Side-chain replacements in a nanobody against an actinomycete carrier domain-containing protein

The target is a carrier domain-containing protein from Actinomycetes, possibly a single domain of it: MTTNDVLRALTPLISAHARHLPATASSALTADTRLEQDLRMDSMAIVHVLEDIEDTFGFAIPDERLAGVYTVGDLVDIVRSTSEAPERVA

The starting nanobody and first reference, numbered sequentially along its chain: QVQLVESGGGLVRTGGSLRLSCAASGSIVSNRPMKWYRQAPGLQREWIATILVDGGTLYASSVEGRFTGSRENEETVYLYLNNLEPEDTAVYYCEVYVARLRISYWGQGTQVTVSS

Here is the predicted structure of the unmutated complex.
């Protein structure tokens, strides 16, 4: 899967919790968009986005990936790495 | 009461096509993202596609352009396998992860065998 495919799926989830969106009507989020500084999201908003990601993509995000979430690109990386990780059987 | 059932596997020649289906029964597993995996003998299960609730699809690079997922309804999804190669020979599984329970539900799988 490509970054653009994931970003397209993430955009509505992120936009639902942002307190500020870019000035354009399209809300063109990029991997460099900063969650707190650009979108004015606090830590609770970020947790809610992570929960929505788990529900939308059907996986559990490993606890160690929860630290270091600063940009939209970090969320893209979580989705790609968690989807592509080997599935543990038992 | 919870059950996932894959079907549609079989023997097909190189370059052939198959349609797999996954039916999820039980309210706990319906209306959720559904994922396709495959497992060739001696290998780990490989994620190949995710079919979102709204019908959107995501693909592993190994199958993108050849495989197409679609959602029929809240319970049933399809995976169209096109231009099959011998390397696509595997058992194909569907999976639903229920986040509030922290449980993955798996089907028993359907065998796809691609001959040269």
């Amino acid at each position: 899967m490509t970054t653009n495919d994931v970003l397209r799926a993430l955009t509505p989830l992120i936009s639902a919790h942002a307190r500020h969106l870019p000035a354009t009507a399209s809300s063109a989020l990029t991997a460099d968009t900063r969650l707190e500084q650009d979108l004015r999201m606090d830590s609770m908003a970020i947790v809610h986005v992570l929960e929505d990601i788990e529900d939308t993509f059907g996986f559990a995000i490993p606890d160690e990936r929860l630290a270091g979430v600063y940009t939209v690109g970090d969320l893209v990386d979580i989705v790609r790495s968690t989807s592509e990780a080997p599935e543990r059987v038992a | 009461q919870v059950q996932l059932v894959e079907s549609g596997g079989g023997l097909v020649r190189t370059g052939g096509s198959l349609r797999l289906s996954c039916a999820a029964s039980g309210s706990i597993v319906s209306n959720r993202p559904m994922k396709w995996y495959r497992q060739a003998p001696g290998l780990q299960r490989e994620w190949i596609a995710t079919i979102l609730v709204d019908g959107g699809t995501l693909y592993a690079s190994s199958v993108e352009g050849r495989f197409t997922g679609s959602r029929e309804n809240e319970e049933t999804v399809y995976l169209y396998l096109n231009n099959l190669e011998p390397e696509d020979t595997a058992v194909y599984y569907c999976e639903v992860y229920v986040a509030r329970l922290r449980i993955s539900y798996w089907g028993q799988g359907t065998q796809v065998t691609v001959s040269s």

All structures and binding outcomes here come from computer prediction, and none from measurement.

Trial 1. Glycine in place of the nanobody's Leu52 is predicted to be strongly unfavorable toward the target. In the reference, this CDR2 leucine rests against target Thr56. Glycine has no side chain to fill that space and also loosens the backbone. Either effect could explain why the variant finds no reliable binding position.

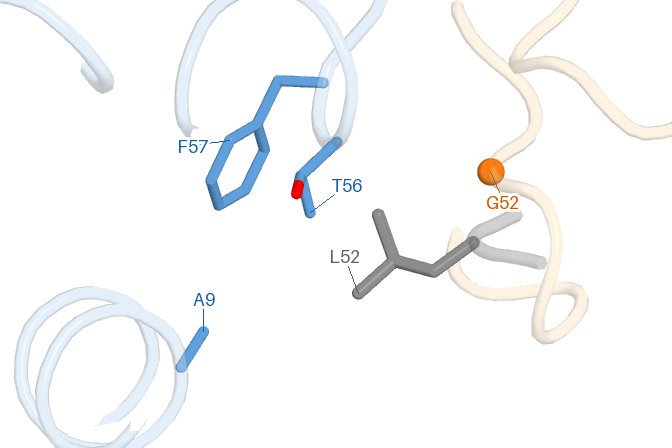
Glycine in place of Leu52 near target Ala9, Thr56 and Phe57, with the old side chain gray, the new orange and target residues blue. These views use one predicted model apiece and draw its polar contacts as dashes; only those that persist from model to model count as bonds in the text.

Trial 2. For the variant with lysine in place of Pro33, phenylalanine in place of Leu52 and isoleucine in place of Leu58, predicted affinity falls far below the reference. The original residues cover adjoining parts of the target: Pro33 in CDR1 meets Thr56, Phe57 and Gly58, Leu52 meets Thr56, and Leu58 in CDR2 meets Asp5 and Phe57. No credible complex forms, and the added charge, bulk and branching cannot be judged separately.

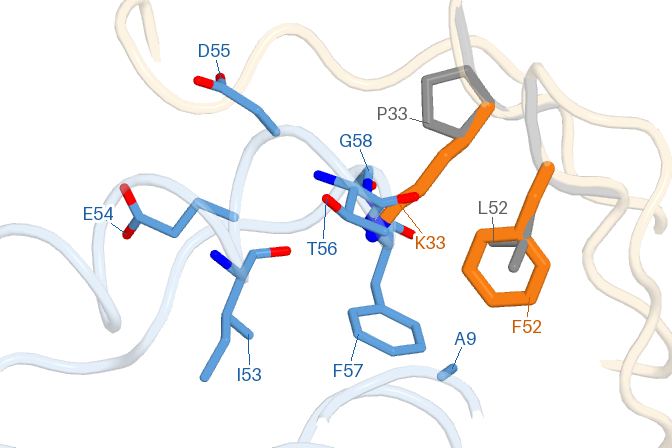
Lysine in place of Pro33 and phenylalanine in place of Leu52, overlaid on the earlier pose near target Thr56, Phe57 and Gly58.

Trial 3. Here's the takeaway for histidine in place of Pro33: predicted binding deteriorates sharply. Proline's compact ring lies where a target helix ends in a loop, at Thr56 through Gly58. Histidine is larger and more polar, and leaves the backbone freer. The variant cannot be placed with confidence, suggesting that this spot needs proline's shape or rigidity.

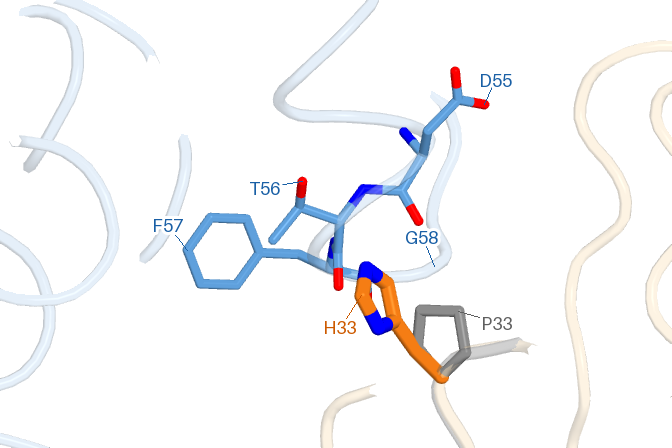
Histidine in place of Pro33, overlaid on the earlier pose near target Thr56, Phe57 and Gly58.

Trial 4. Valine in place of Lys35 is predicted to be very unfavorable for binding. This CDR1 lysine donates a hydrogen bond to the backbone of target Gly58. Valine is short and its side chain has no donor, which plausibly explains why no dependable pose remains.

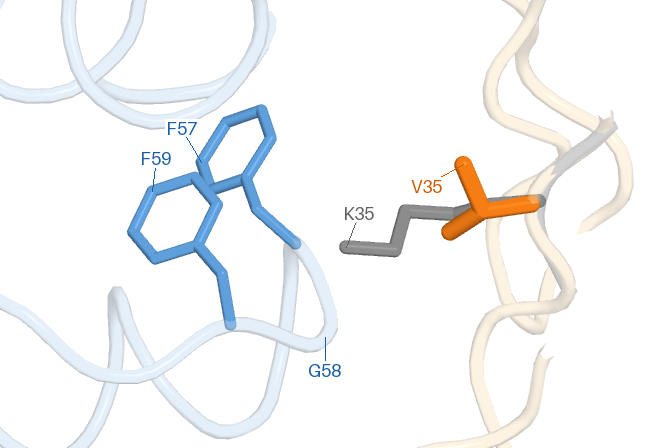
Valine in place of Lys35, overlaid on the earlier pose near target Phe57, Gly58 and Phe59.

Trial 5. Isoleucine in place of Val29, phenylalanine in place of Leu58 and phenylalanine in place of Tyr97 are together predicted to be favorable toward the target. Position 29 in CDR1 makes no lasting contact either way. In CDR3, Phe97 lies on target Gly58, Phe59 and Ala60, as tyrosine did. Phe58 keeps target Asp5 and Phe57 and adds the nonpolar Met1, Val6 and Ala9. Elsewhere in CDR3, Ala99 now meets target Glu54 and Asp55, and Arg102 forms a salt bridge with Glu54. This trial alone cannot divide the credit, and all three replacements enter the new reference.

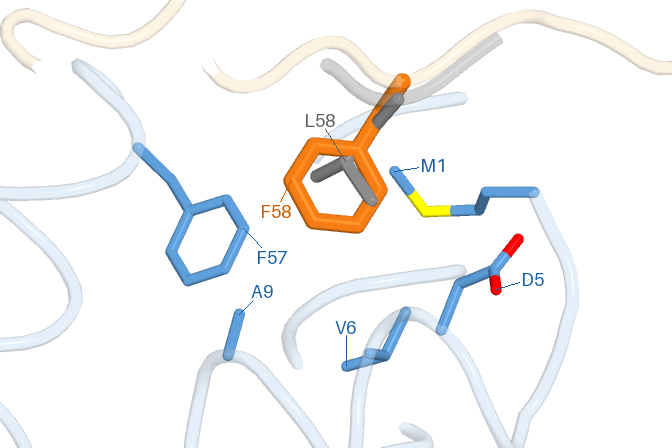
Phenylalanine in place of Leu58, with target Met1, Asp5, Val6, Ala9 and Phe57.

Trial 6. For the variant with leucine in place of Phe58, predicted affinity falls relative to the reference. Leucine still touches target Met1, Asp5 and Phe57 but loses Val6 and Ala9. This reversal isolates position 58 and suggests that reaching farther across the nonpolar patch contributes to the previous gain. Phe58 stays.

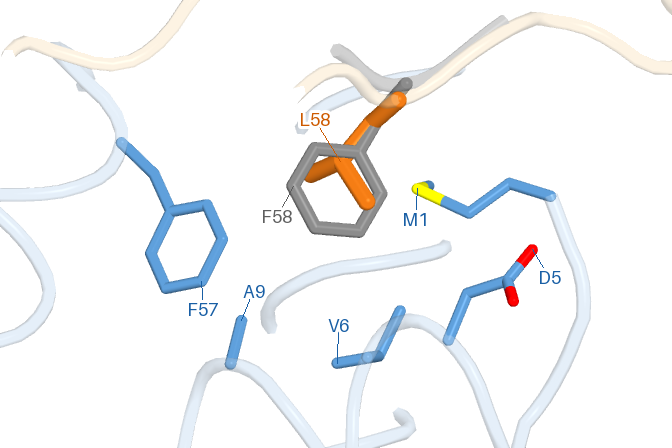
Leucine in place of Phe58, with target Met1, Asp5, Val6, Ala9 and Phe57.

Trial 7. Here's the takeaway for lysine in place of Arg32 with phenylalanine in place of Gly56: predicted binding improves. Neither arginine nor lysine at this CDR1 position engages the target steadily. In CDR2, Gly56 has no consistent contact, whereas the new ring leans on target Asp5. That added surface is a plausible source of the gain, though it is not tested alone. Both replacements join the reference.

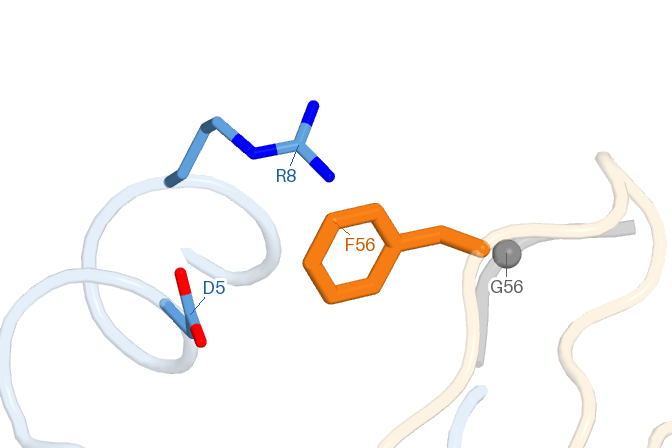
Phenylalanine in place of Gly56, with target Asp5 and Arg8.

Trial 8. Isoleucine in place of Arg102 with histidine in place of Ser104 is predicted to be highly unfavorable for binding. Isoleucine gives up the salt bridge to target Glu54 and makes no stable contact, while His104 in CDR3 only grazes target Gly58, where serine had no steady contact. The nanobody shifts: Lys32 pairs with target Asp55, Lys35 moves its hydrogen bond from the Gly58 backbone to that of Asp55, and Phe97 meets Glu54. Pro33 loses target Phe57 and Gly58. The new contacts apparently fail to compensate for the lost ones.

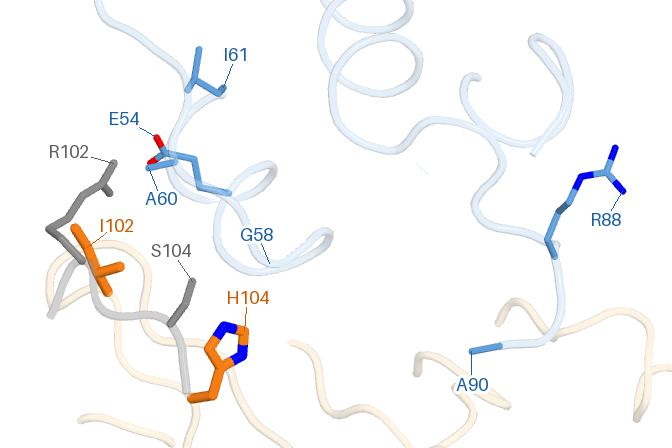
Isoleucine in place of Arg102 and histidine in place of Ser104, with target Glu54, Gly58 and Ala60.

Trial 9. Leucine in place of Thr50, tyrosine in place of Phe58 and valine in place of Phe97 are together predicted to be strongly unfavorable toward the target. In CDR2, Leu50 settles against target Phe57, which threonine only brushes. However, Tyr58 loses target Asp5 and Val6, and the smaller Val97 loses Ala60. As the pose moves, Arg102 gains target Ala60, but framework residues Gln44, Arg45 and Trp47 lose their packing on target Pro86, Glu87 and Met1, respectively. The disturbance is widespread and cannot be assigned to one replacement.

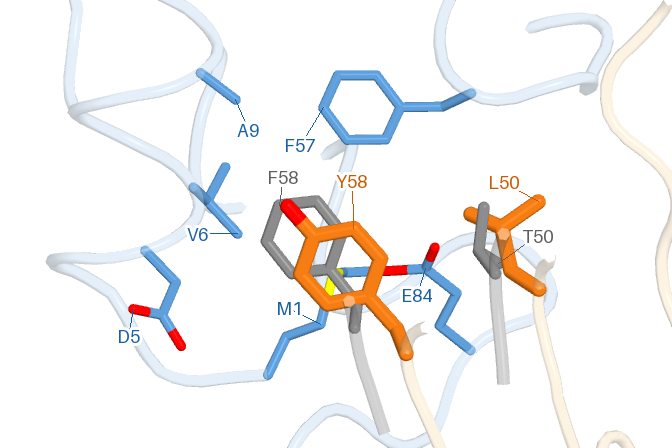
Tyrosine in place of Phe58 and leucine in place of Thr50, with target Met1, Asp5, Val6 and Phe57.

Trial 10. For the variant with tyrosine in place of Lys35 and histidine in place of Arg102, predicted affinity drops steeply from the reference. The original side chains reach the target's Gly58 backbone and Glu54, respectively. Both are flexible and positively charged, whereas their replacements are stiff and mostly neutral. No convincing pose emerges, and either change could be responsible.

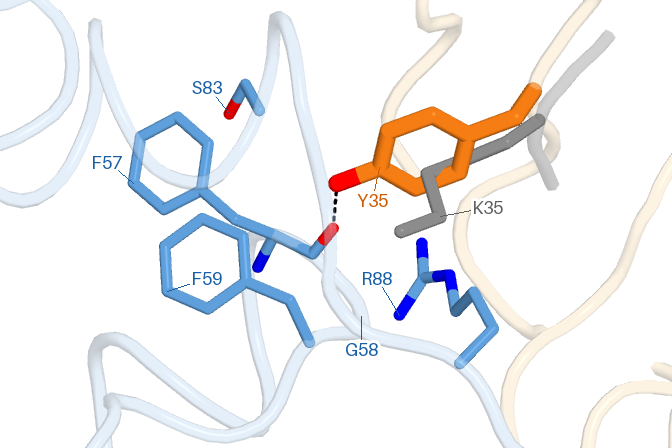
Tyrosine in place of Lys35, with target Phe57, Gly58 and Phe59.

Trial 11. Here's the takeaway for tryptophan in place of Thr50: predicted binding deteriorates greatly. Threonine makes only glancing contact with target Phe57, yet the much larger tryptophan leaves the complex without a reliable arrangement. Crowding is a likely cause, since a light contact need not mean there is room to spare.

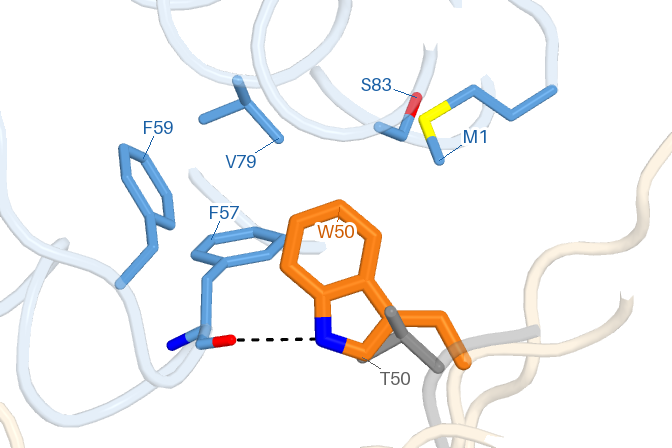
Tryptophan in place of Thr50, with target Met1, Phe57 and Phe59.

Trial 12. Isoleucine in place of Pro33 is predicted to be very unfavorable for binding. It preserves nonpolar character beside target Thr56, Phe57 and Gly58, but the variant has no trustworthy pose. Taken with the histidine result, this suggests that proline's compact shape or backbone constraint matters beyond its hydrophobicity.

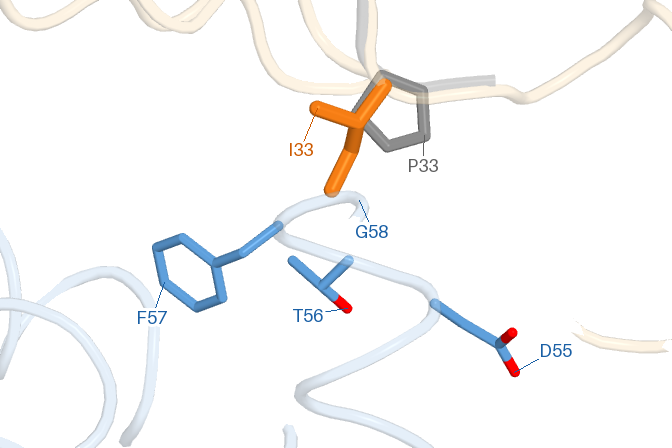
Isoleucine in place of Pro33, overlaid on the earlier pose near target Thr56, Phe57 and Gly58.

Trial 13. Asparagine in place of Phe58 is predicted to be highly unfavorable toward the target. The reference ring covers target Met1, Asp5, Val6 and Phe57, a mostly nonpolar surface. A short, polar amide probably covers it poorly and is costly to remove from water. No well-defined complex results.

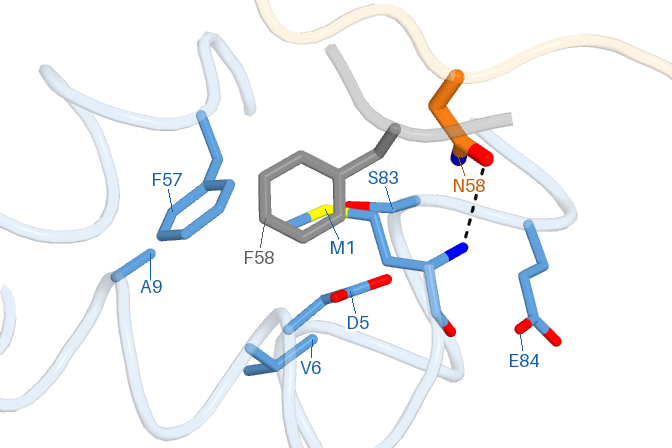
Asparagine in place of Phe58, with target Met1, Asp5, Val6 and Phe57.

Trial 14. For the variant with aspartate in place of Arg102, predicted affinity falls well below the reference, by a large margin. The replacement removes the salt bridge to target Glu54 and puts a negative charge in the same neighborhood. Lost attraction, perhaps compounded by repulsion, would explain why the binding position becomes uncertain.

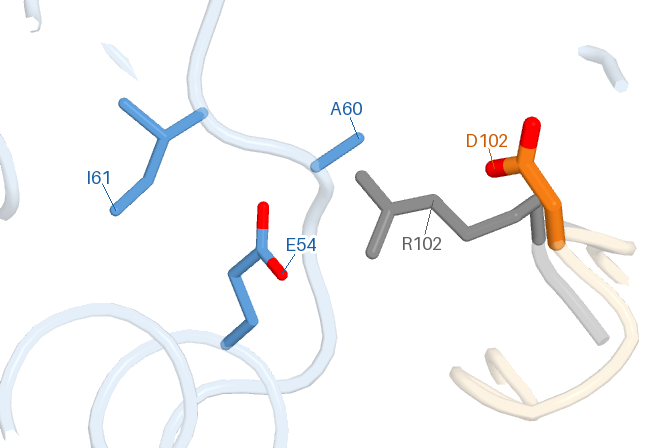
Aspartate in place of Arg102, overlaid on the earlier pose near target Glu54, Ala60 and Ile61.

Trial 15. Here's the takeaway for methionine in place of Phe58: predicted binding improves. Methionine touches target Met1, Asp5, Val6 and Phe57 just as phenylalanine does, and the only addition is a potentially repulsive approach of framework Glu64 to target Asp5. The contacts therefore do not explain the gain. Possibly the long, flexible side chain fits the patch more comfortably than a rigid ring. Met58 becomes part of the reference.

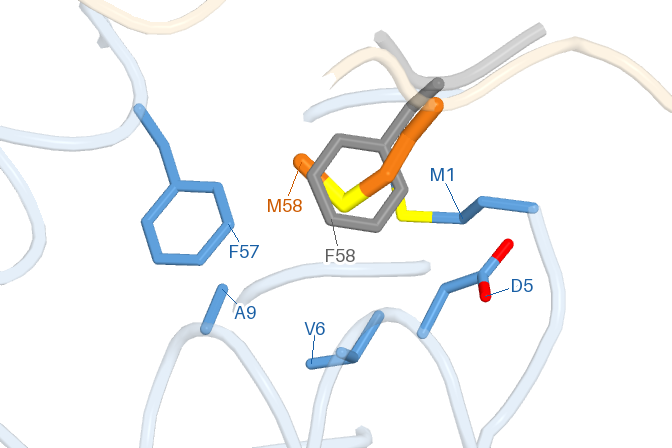
Methionine in place of Phe58, with target Met1, Asp5, Val6 and Phe57.

Trial 16. Glutamate in place of Lys35 with histidine in place of Phe56 is predicted to be strongly unfavorable for binding. Glutamate cannot donate lysine's hydrogen bond to the target's Gly58 backbone, and histidine substitutes a smaller, more polar ring for the one on target Asp5. The variant does not dock convincingly. The earlier valine result makes the loss of Lys35 a likely cause, leaving histidine's effect unknown.

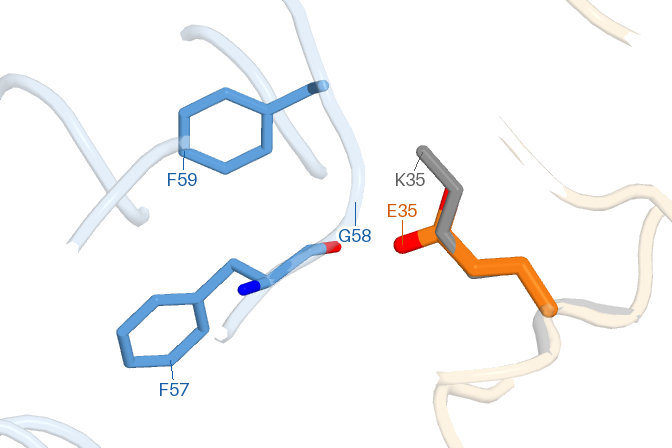
Glutamate in place of Lys35, overlaid on the earlier pose near target Phe57, Gly58 and Phe59.

Trial 17. Tyrosine in place of Arg102 is predicted to be very unfavorable toward the target. Tyrosine is large and can donate a hydrogen bond, but it cannot form a salt bridge with target Glu54, and no secure pose is found. Since this neutral residue fares badly as well as aspartate, the missing positive charge is the likely common cause.

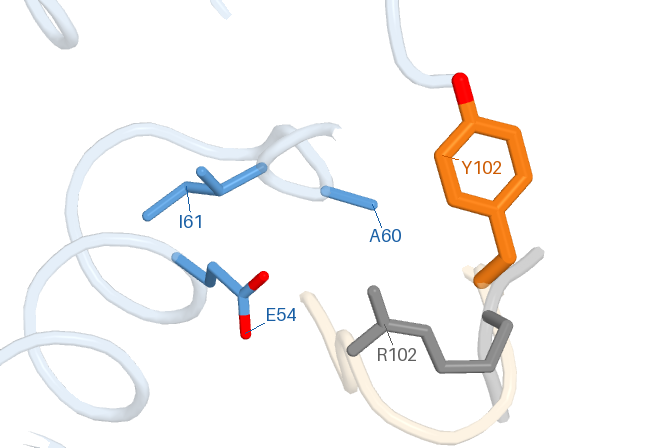
Tyrosine in place of Arg102, with target Glu54, Ala60 and Ile61.

Trial 18. For the variant with valine in place of Phe56, tyrosine in place of Phe97 and proline in place of Arg102, predicted affinity falls sharply relative to the reference. Valine offers less surface to target Asp5, tyrosine restores the starting residue beside target Gly58 through Ala60, and proline removes the partner of target Glu54. The complex has no dependable geometry. Losing Arg102 could account for that, so little follows about the other replacements.

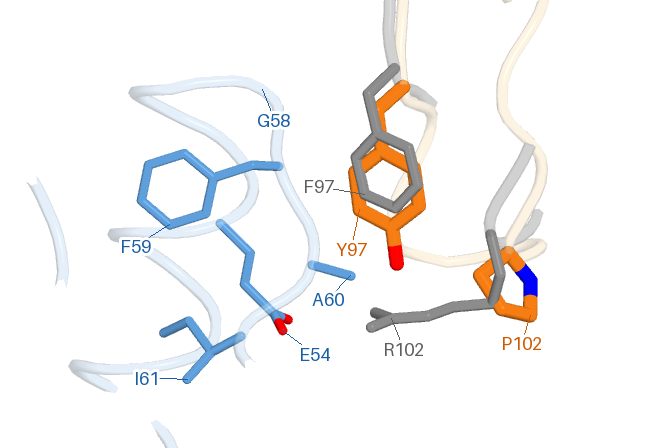
Tyrosine in place of Phe97 and proline in place of Arg102, with target Glu54, Gly58, Phe59 and Ala60.

Trial 19. Here's the takeaway for glycine in place of Leu52, tyrosine in place of Phe56 and glutamate in place of Ala99: predicted binding deteriorates severely. Glycine removes packing against target Thr56 and Phe57, tyrosine adds a hydroxyl to the ring on target Asp5, and glutamate places an acid where alanine meets target Glu54. No credible pose survives. Charge repulsion may contribute, but Gly52 alone is already damaging in trial 1.

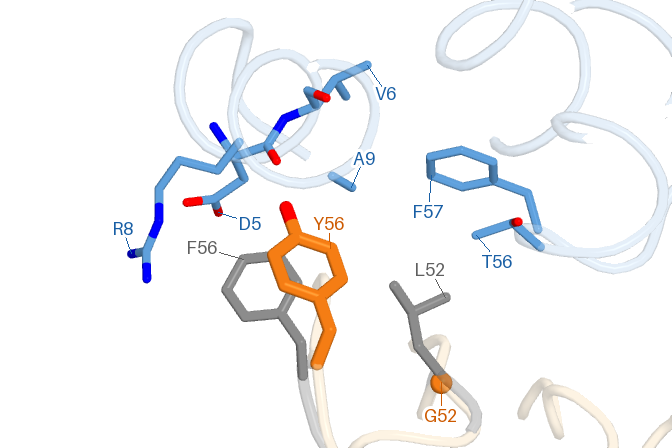
Tyrosine in place of Phe56 and glycine in place of Leu52, overlaid on the earlier pose near target Asp5, Thr56 and Phe57.

The best design overall comes from trial 15 and carries Ile29, Lys32, Phe56, Met58 and Phe97. Its interface is modelled with confidence, and it is predicted to bind far better than the starting nanobody.

Its sequence is: QVQLVESGGGLVRTGGSLRLSCAASGSIISNKPMKWYRQAPGLQREWIATILVDGFTMYASSVEGRFTGSRENEETVYLYLNNLEPEDTAVYYCEVFVARLRISYWGQGTQVTVSS

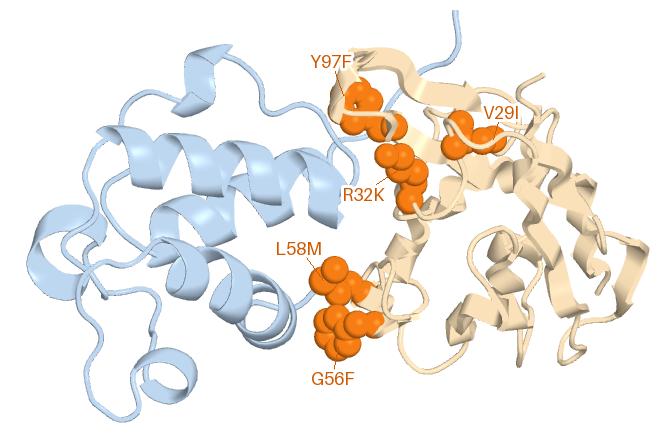
The final complex, with the target pale blue, the nanobody pale orange and side chains that differ from the start as orange spheres.

The predictions favor a binder that closely fits the target stretch from Glu54 to Ala60. On the nanobody, this means compact Pro33 and nonpolar Leu52 against target Thr56 and Phe57, Lys35 donating a hydrogen bond to the target's Gly58 backbone, and positively charged Arg102 opposite target Glu54. An aromatic ring at position 97 covers target Gly58 through Ala60, though phenylalanine's advantage over tyrosine is never isolated.

At the target's Met1, Val6 and Phe57 patch, the predictions favor a long nonpolar side chain at nanobody position 58: methionine over phenylalanine, and phenylalanine over leucine or asparagine. Nanobody Phe56 against target Asp5 may help too. Framework Gln44, Arg45 and Trp47 meet the target's C-terminal end, and Tyr59 forms a backbone hydrogen bond with target Met1, but none of these is varied.

The predictions argue against replacing the nanobody's Pro33, removing the Leu52 side chain, giving up Lys35 or Arg102, putting a short polar residue at position 58, or adding tryptophan's bulk at position 50.